# Fitting a helical minibinder to the strands of GrlR

The face of a beta sheet poses an awkward chemical problem. On this site of GrlR, a negative regulator of type III secretion, greasy isoleucines lie among glutamates, a lysine and small polar side chains. A binder has to cover that mixed surface while making up for the water it strips from polar groups.

The target sequence: MYEGLWTVEFISEMNRTGKGVIILTKDGRLLGGDSGYYYSGTYNIANDNKISGQVLVIRYNPNAMSVLGDKNNFKLYFTGQIDNLHLSATAKTQEMPQYTMKIIANRKADF

The starting minibinder, 83 residues long: SSPAFREAARIFAEFQKAVFGDAPYERQVSLAAKALKAIRKLDLSDPASRRLKEQAERLTGFLERFLGPARFERLMREAERRN

Computed backbone of the complex, before any changes:
């Protein structure tokens, strides 16, 4: 049972932090946003509680700066662990794979 | 810059590298413990030292939430026994 509303927190190697919200849907979609960017992507959960996915992150606030730099959009690939309350993951961009972001999410509501 | 600052900065750089390079969690927490110990020696009248302390505490707090408090506390106790 992973679908629901989750709060998310993330930190980059530049020691920049951000917070947002995401929804994980039953059909494997990831949707969400923060004060500067919105997210649209997919996820998959393996039998051993490993989660993976990819997320398009798109600026909607012209004054926003991402924890990964000043870009209008980018694609993140993430892998991690999930249970019914907690998600921890590592994410990288396709464009800058040497830069890593760590992600925590906590489930706050189901459908 | 002071010897205390250079030492804390060196340890924090290792800590960052371990976290973002996916080193074993035992090593990540051990470096967090070393970083927290090193920043206690900083002269906080120095703005660079205040920034380093803030950065070390922020990354440590994030790691605690990333691993979960129980696992982080266990690994921290293990790291402190080895000091």

All structures and binding outcomes here are computed, and none has been checked by experiment. Each design adds a mutation to the current lead, the best binder so far.

## 1. L59F

Binder L59, in helix 3, only grazes target I11. Is L59F good or bad for binding? Very bad, by prediction. The variant has no reliable docking position, perhaps because there is too little room for a phenyl ring. Leucine stays.

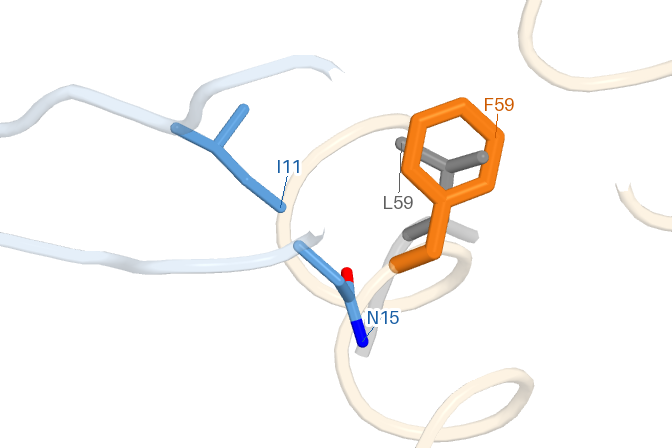
L59F beside target I11 and N15, with the old side chain in gray, the new one in orange and target residues in blue. Each close-up shows one of several predicted models, with close polar atoms joined by dashes; the text goes by what most predictions agree on, which may be fewer bonds.

## 2. F62K

Binder F62, also in helix 3, lies across target E9, F10, I11, K102, I103 and I104. Would swapping the current lead for the F62K variant be an improvement? No, it is a large predicted setback. No convincing complex forms, probably because a slim, charged lysine cannot replace a ring spanning neighboring strands.

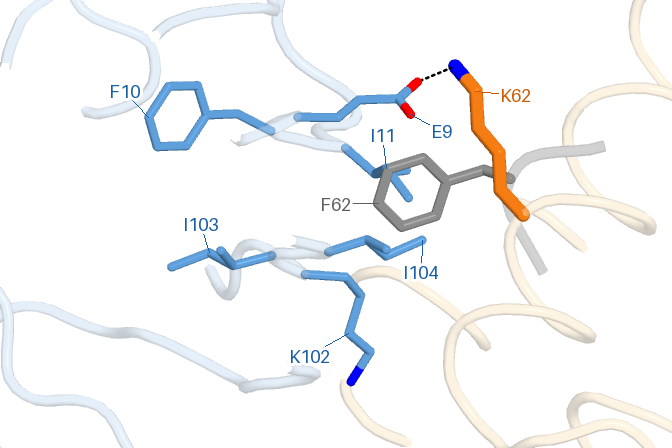
F62K with target E9 to I11 and K102 to I104.

## 3. F12Y

In helix 1, binder F12 brushes target N15. Does F12Y reduce affinity? No, predicted affinity stays about level. Tyrosine touches N15 just as lightly, so its hydroxyl seems to add little, and the current lead stands.

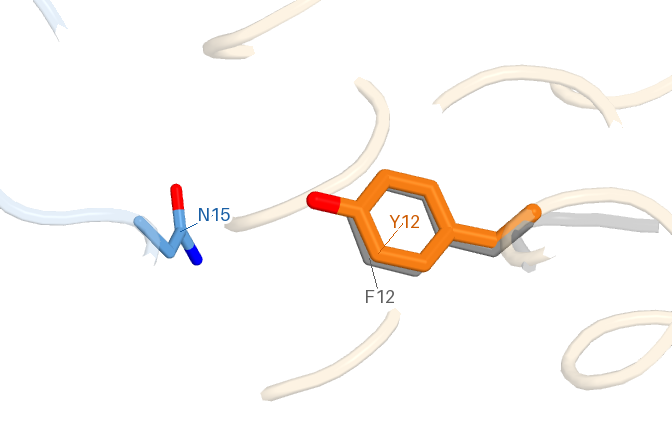
F12Y near target N15.

## 4. Q16M

Binder Q16, in helix 1, hydrogen-bonds to the backbone of target E13. Does Q16M hurt binding? Yes, modelled binding suffers badly. The binder cannot be placed with confidence. Methionine is similar in size but has no side-chain hydrogen-bond donor, which may be the trouble.

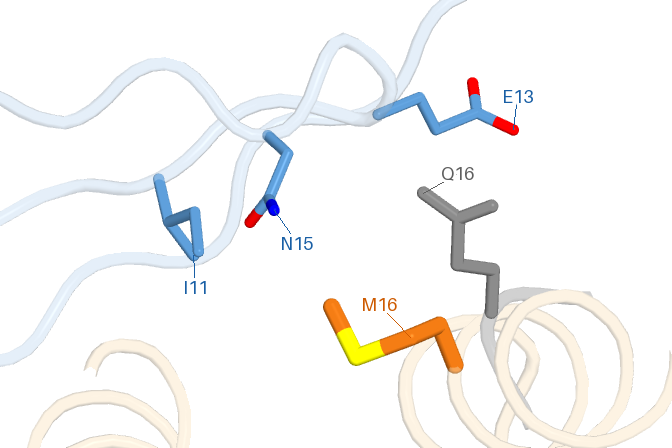
Q16M laid onto the earlier design's pose, with target I11, E13 and N15.

## 5. Q55N

Binder Q55, in helix 3, rests against target N15. Does Q55N make the binder stick better? Yes, predicted binding improves. Asparagine keeps the packing and adds a hydrogen bond to N15, suggesting that the shorter side chain positions its amide better. This design becomes the current lead.

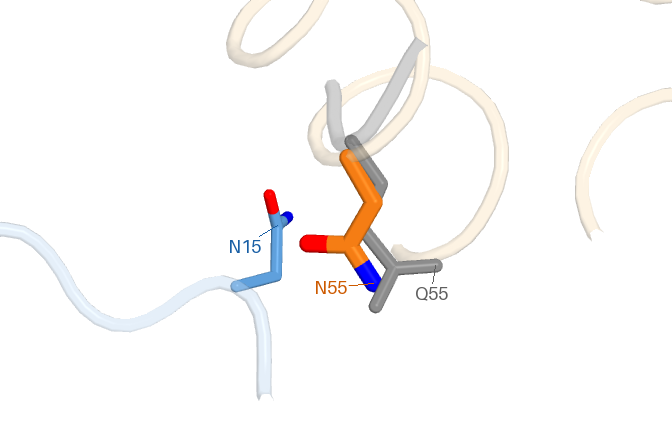
Q55N beside target N15.

## 6. L59F

With N55 in place, binder L59 lightly contacts target I11 and N15. Is L59F good or bad in this setting? Bad: computed binding is far worse. Again no dependable pose emerges, so shortening the nearby side chain apparently makes no room for the ring.

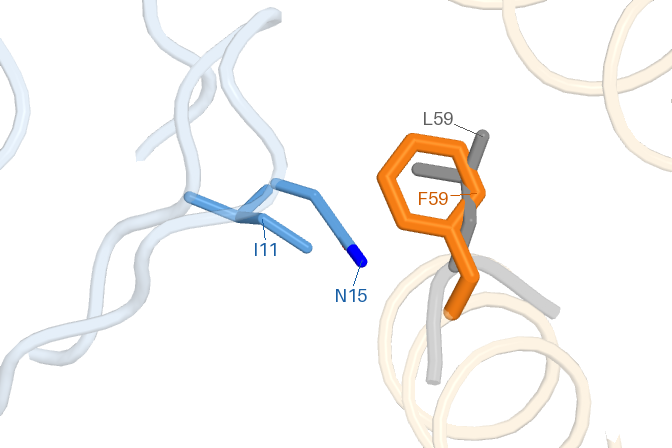
L59F with target I11 and N15.

## 7. R58K

In the current lead, R58 of helix 3 leans on target I11 and T17. Would switching to R58K improve the binder? No, it is predicted to be a lateral move. Lysine keeps that packing and hydrogen-bonds to the backbone of target N15, with no clear net benefit. Arginine stays.

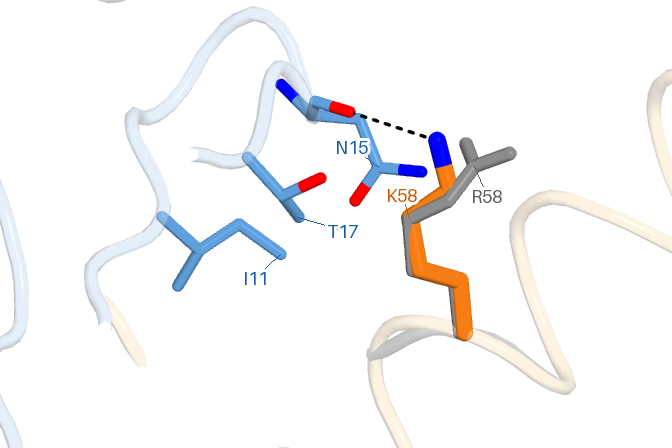
R58K with target I11, N15 and T17.

## 8. A48E

Binder A48, in helix 3, has no lasting contact with GrlR. Does A48E reduce affinity? No, the prediction is essentially unchanged. Glutamate finds no steady partner on the target either and probably faces water. It is not carried forward.

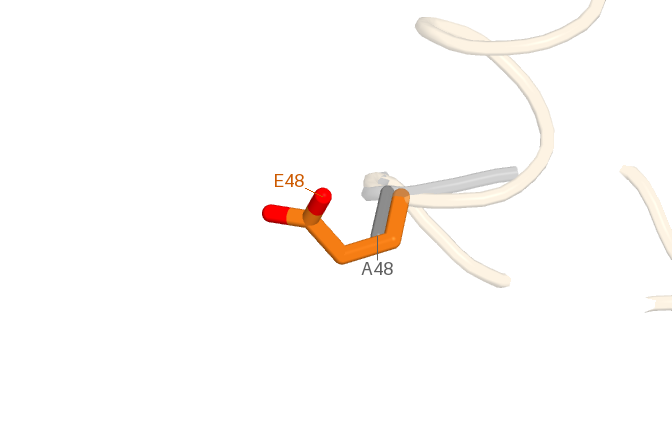
A48E, with no target residue close enough to draw.

## 9. Q16K

Binder Q16 still hydrogen-bonds to the backbone of target E13. Does Q16K hurt binding? No, it helps in the model, and K16 joins N55 in the current lead. The lysine only skims E13, so the contacts do not explain the gain. Attraction between their opposite charges is one possibility.

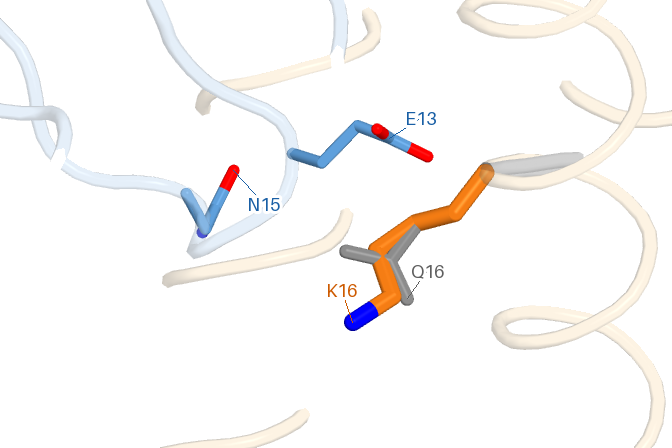
Q16K near target E13 and N15.

## 10. L59F

Binder L59 remains just within reach of target I11 and N15. Does L59F make the K16-bearing binder stick better? No, predicted binding is much worse. The model again fails to settle on a complex, which suggests a local problem of fit that gains elsewhere cannot offset.

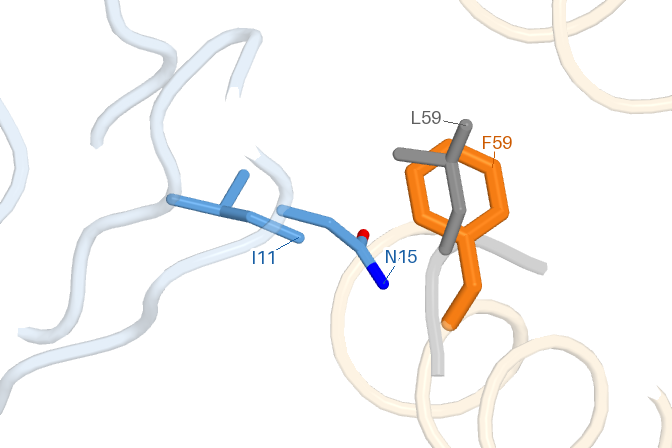
L59F laid onto the earlier design's pose, with target I11 and N15.

## 11. F12V

Binder F12 makes only glancing contact with target N15. Is F12V good or bad for binding? Bad, according to the prediction. Valine has no steady target contact, and binder R65 stops packing against target E9, although binder K16 gains a hydrogen bond to the target's E13 backbone. Since tyrosine is tolerated, a large ring here may brace the binder's helices.

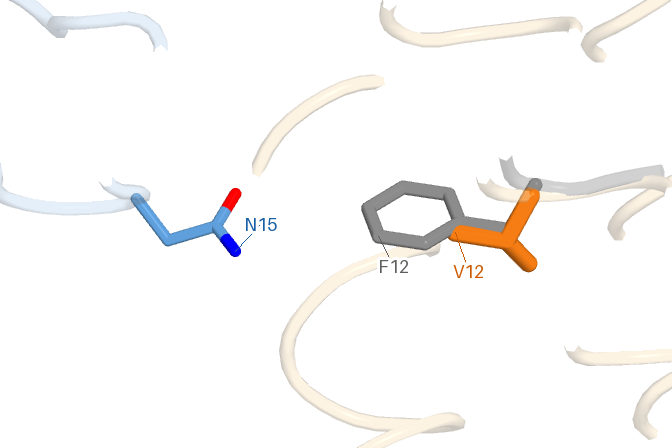
F12V near target N15.

## 12. R58Q

Binder R58 now both covers target I11 and T17 and hydrogen-bonds to the N15 backbone. Would R58Q be an upgrade on the current lead? No, the model sees a sideways step. Glutamine keeps the packing but loses that bond. Binder N55 also loses a hydrogen bond to target N15, while binder K16 gains one to the backbone of target E13. Positive charge seems dispensable at 58, though arginine remains.

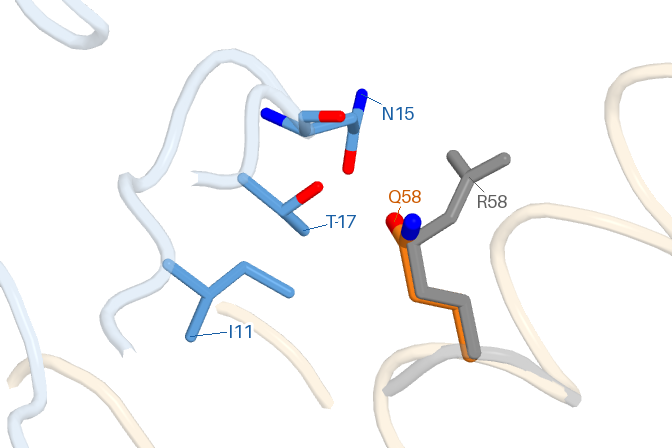
R58Q with target I11, N15 and T17.

## 13. F20H

Binder F20, in helix 1, nestles against target I11, S12, E13, T100 and K102, and its backbone hydrogen-bonds to T100. Does F20H reduce affinity? Yes, predicted affinity falls. Histidine hydrogen-bonds to T100 and the S12 backbone but packs only against S12 and E13. Binder N55 and R65 also lose packing against target N15 and E9, respectively. The polar bonds apparently cannot repay the lost nonpolar contact.

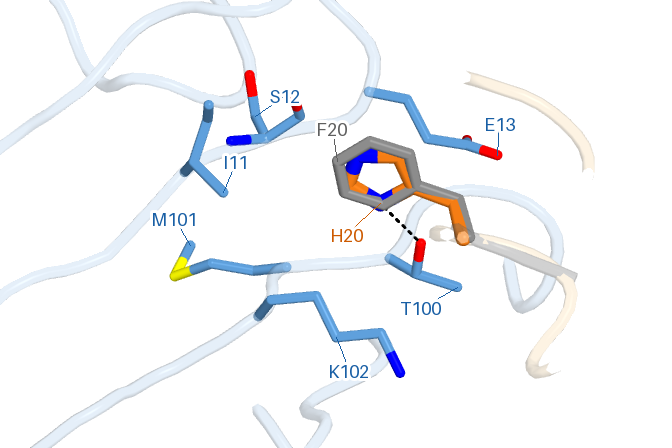
F20H with target I11 to E13 and T100 to K102.

## 14. F66M

Binder F66, in helix 3, sits against target S88, K102 and I104. Does F66M hurt binding? No, it is predicted to help, and M66 enters the current lead. Methionine gives up S88 but holds K102 and I104, while binder F20 now reaches target M101. A flexible side chain may let the binder settle more snugly onto the sheet.

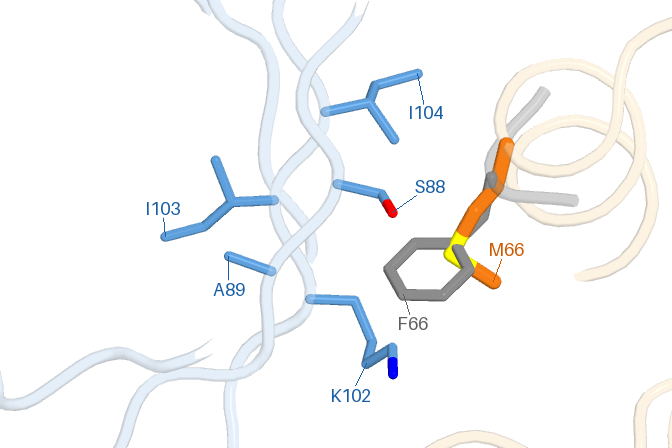
F66M with target S88, A89 and K102 to I104.

## 15. F62K

A turn away from the new methionine, binder F62 still spans target E9 to I11 and K102 to I104. Does F62K tighten binding now? No, computed binding drops sharply. No trustworthy pose is found. Even with E9 nearby, burying a charge among isoleucines is probably too costly.

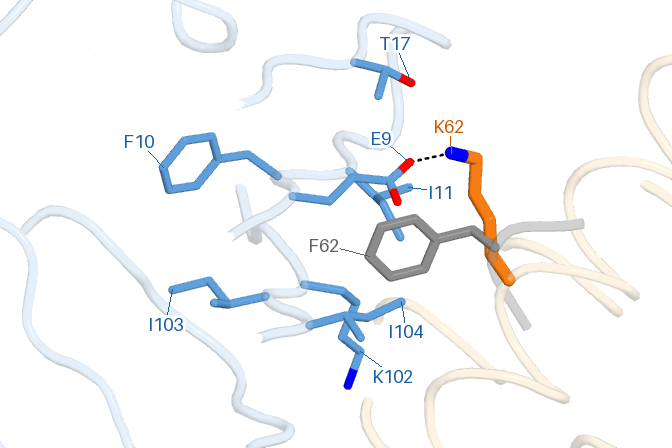
F62K with target E9 to I11, T17 and K102 to I104.

## 16. K16Y

In the current lead, K16 hydrogen-bonds to the backbone of target E13. Is K16Y good or bad for binding? The prediction is very bad, with no well-defined complex. Taken with glutamine, lysine and methionine, the bulky tyrosine suggests that this position needs both flexibility and a hydrogen-bond donor.

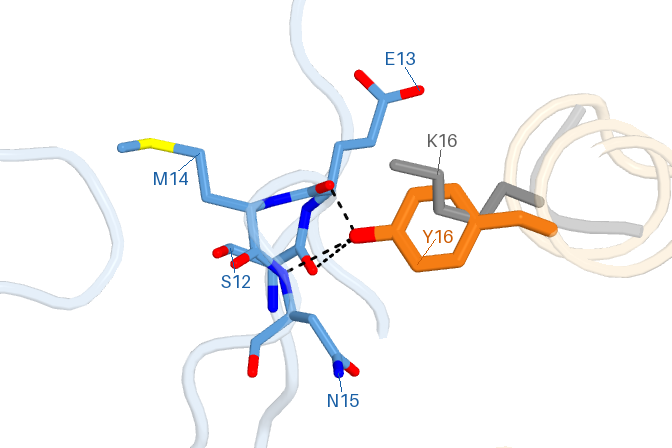
K16Y with target S12, E13, M14 and N15.

## 17. R58K

Binder R58 continues to contact target I11 and T17 and bond to the N15 backbone. Would R58K improve on the current lead this time? No, expected binding is about the same. Lysine reproduces those contacts, so the two residues look interchangeable, and arginine is kept.

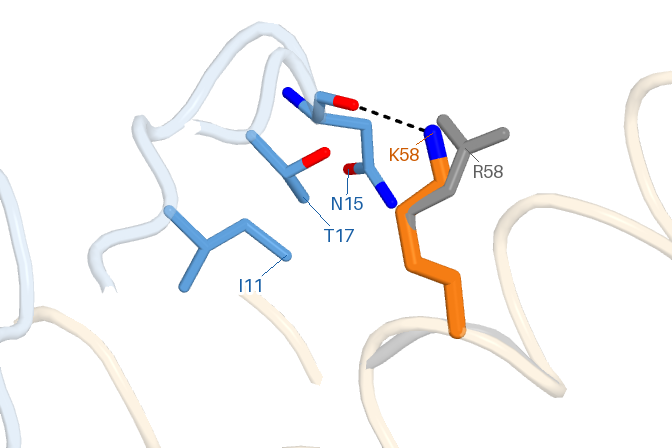
R58K beside target I11, N15 and T17.

## 18. F20S

Binder F20 now covers target I11 to E13 and T100 to K102. Does F20S reduce affinity? Yes, predicted affinity falls steeply. The variant has no reliable binding mode, probably because tiny, polar serine leaves bare a surface that even histidine partly covers.

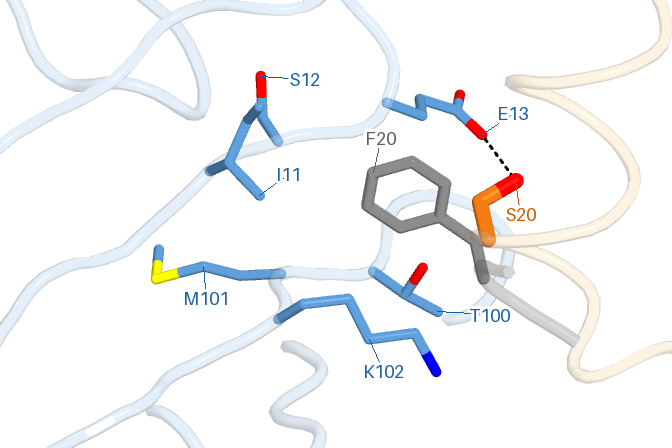
F20S with target I11 to E13 and T100 to K102.

## What GrlR wants from a binder

The best design carries Q16K+Q55N+F66M. Its interface is modelled with confidence, and it is predicted to bind far better than the starting design.

Its sequence: SSPAFREAARIFAEFKKAVFGDAPYERQVSLAAKALKAIRKLDLSDPASRRLKENAERLTGFLERMLGPARFERLMREAERRN

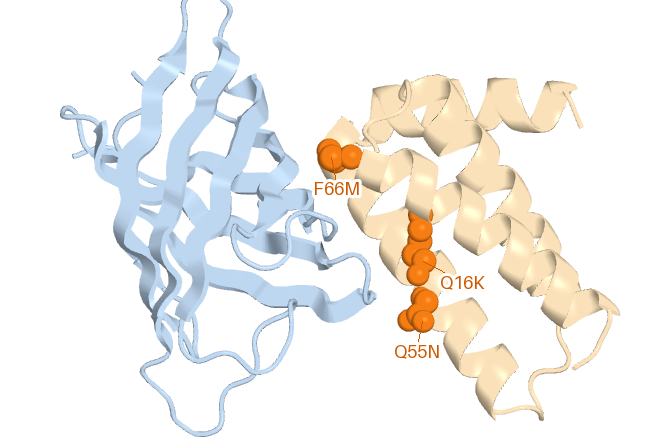
The final complex, with GrlR in pale blue, the binder in pale orange and the mutated side chains as orange spheres.

The predictions favor an interface built on the binder's F20 and F62, whose nonpolar rings share target I11 and K102 and spread over the adjoining residues. Beside them, leucine suits binder position 59, and methionine does better than phenylalanine at 66, against target K102 and I104.

Around that center, the models prefer polar groups with a suitable reach: binder K16 toward target E13, and the short amide of binder N55 at target N15. Binder position 58 accepts arginine, lysine or glutamine, and position 12 accepts phenylalanine or tyrosine. Salt bridges from binder D22 to target K102 and from binder R65 to target E9 line the edge, though no mutation tests their worth.

The changes to avoid in the binder, as far as these predictions go, are smaller polar residues at 20, lysine at 62, phenylalanine at 59, methionine or tyrosine at 16, and trimming the ring at 12 down to valine.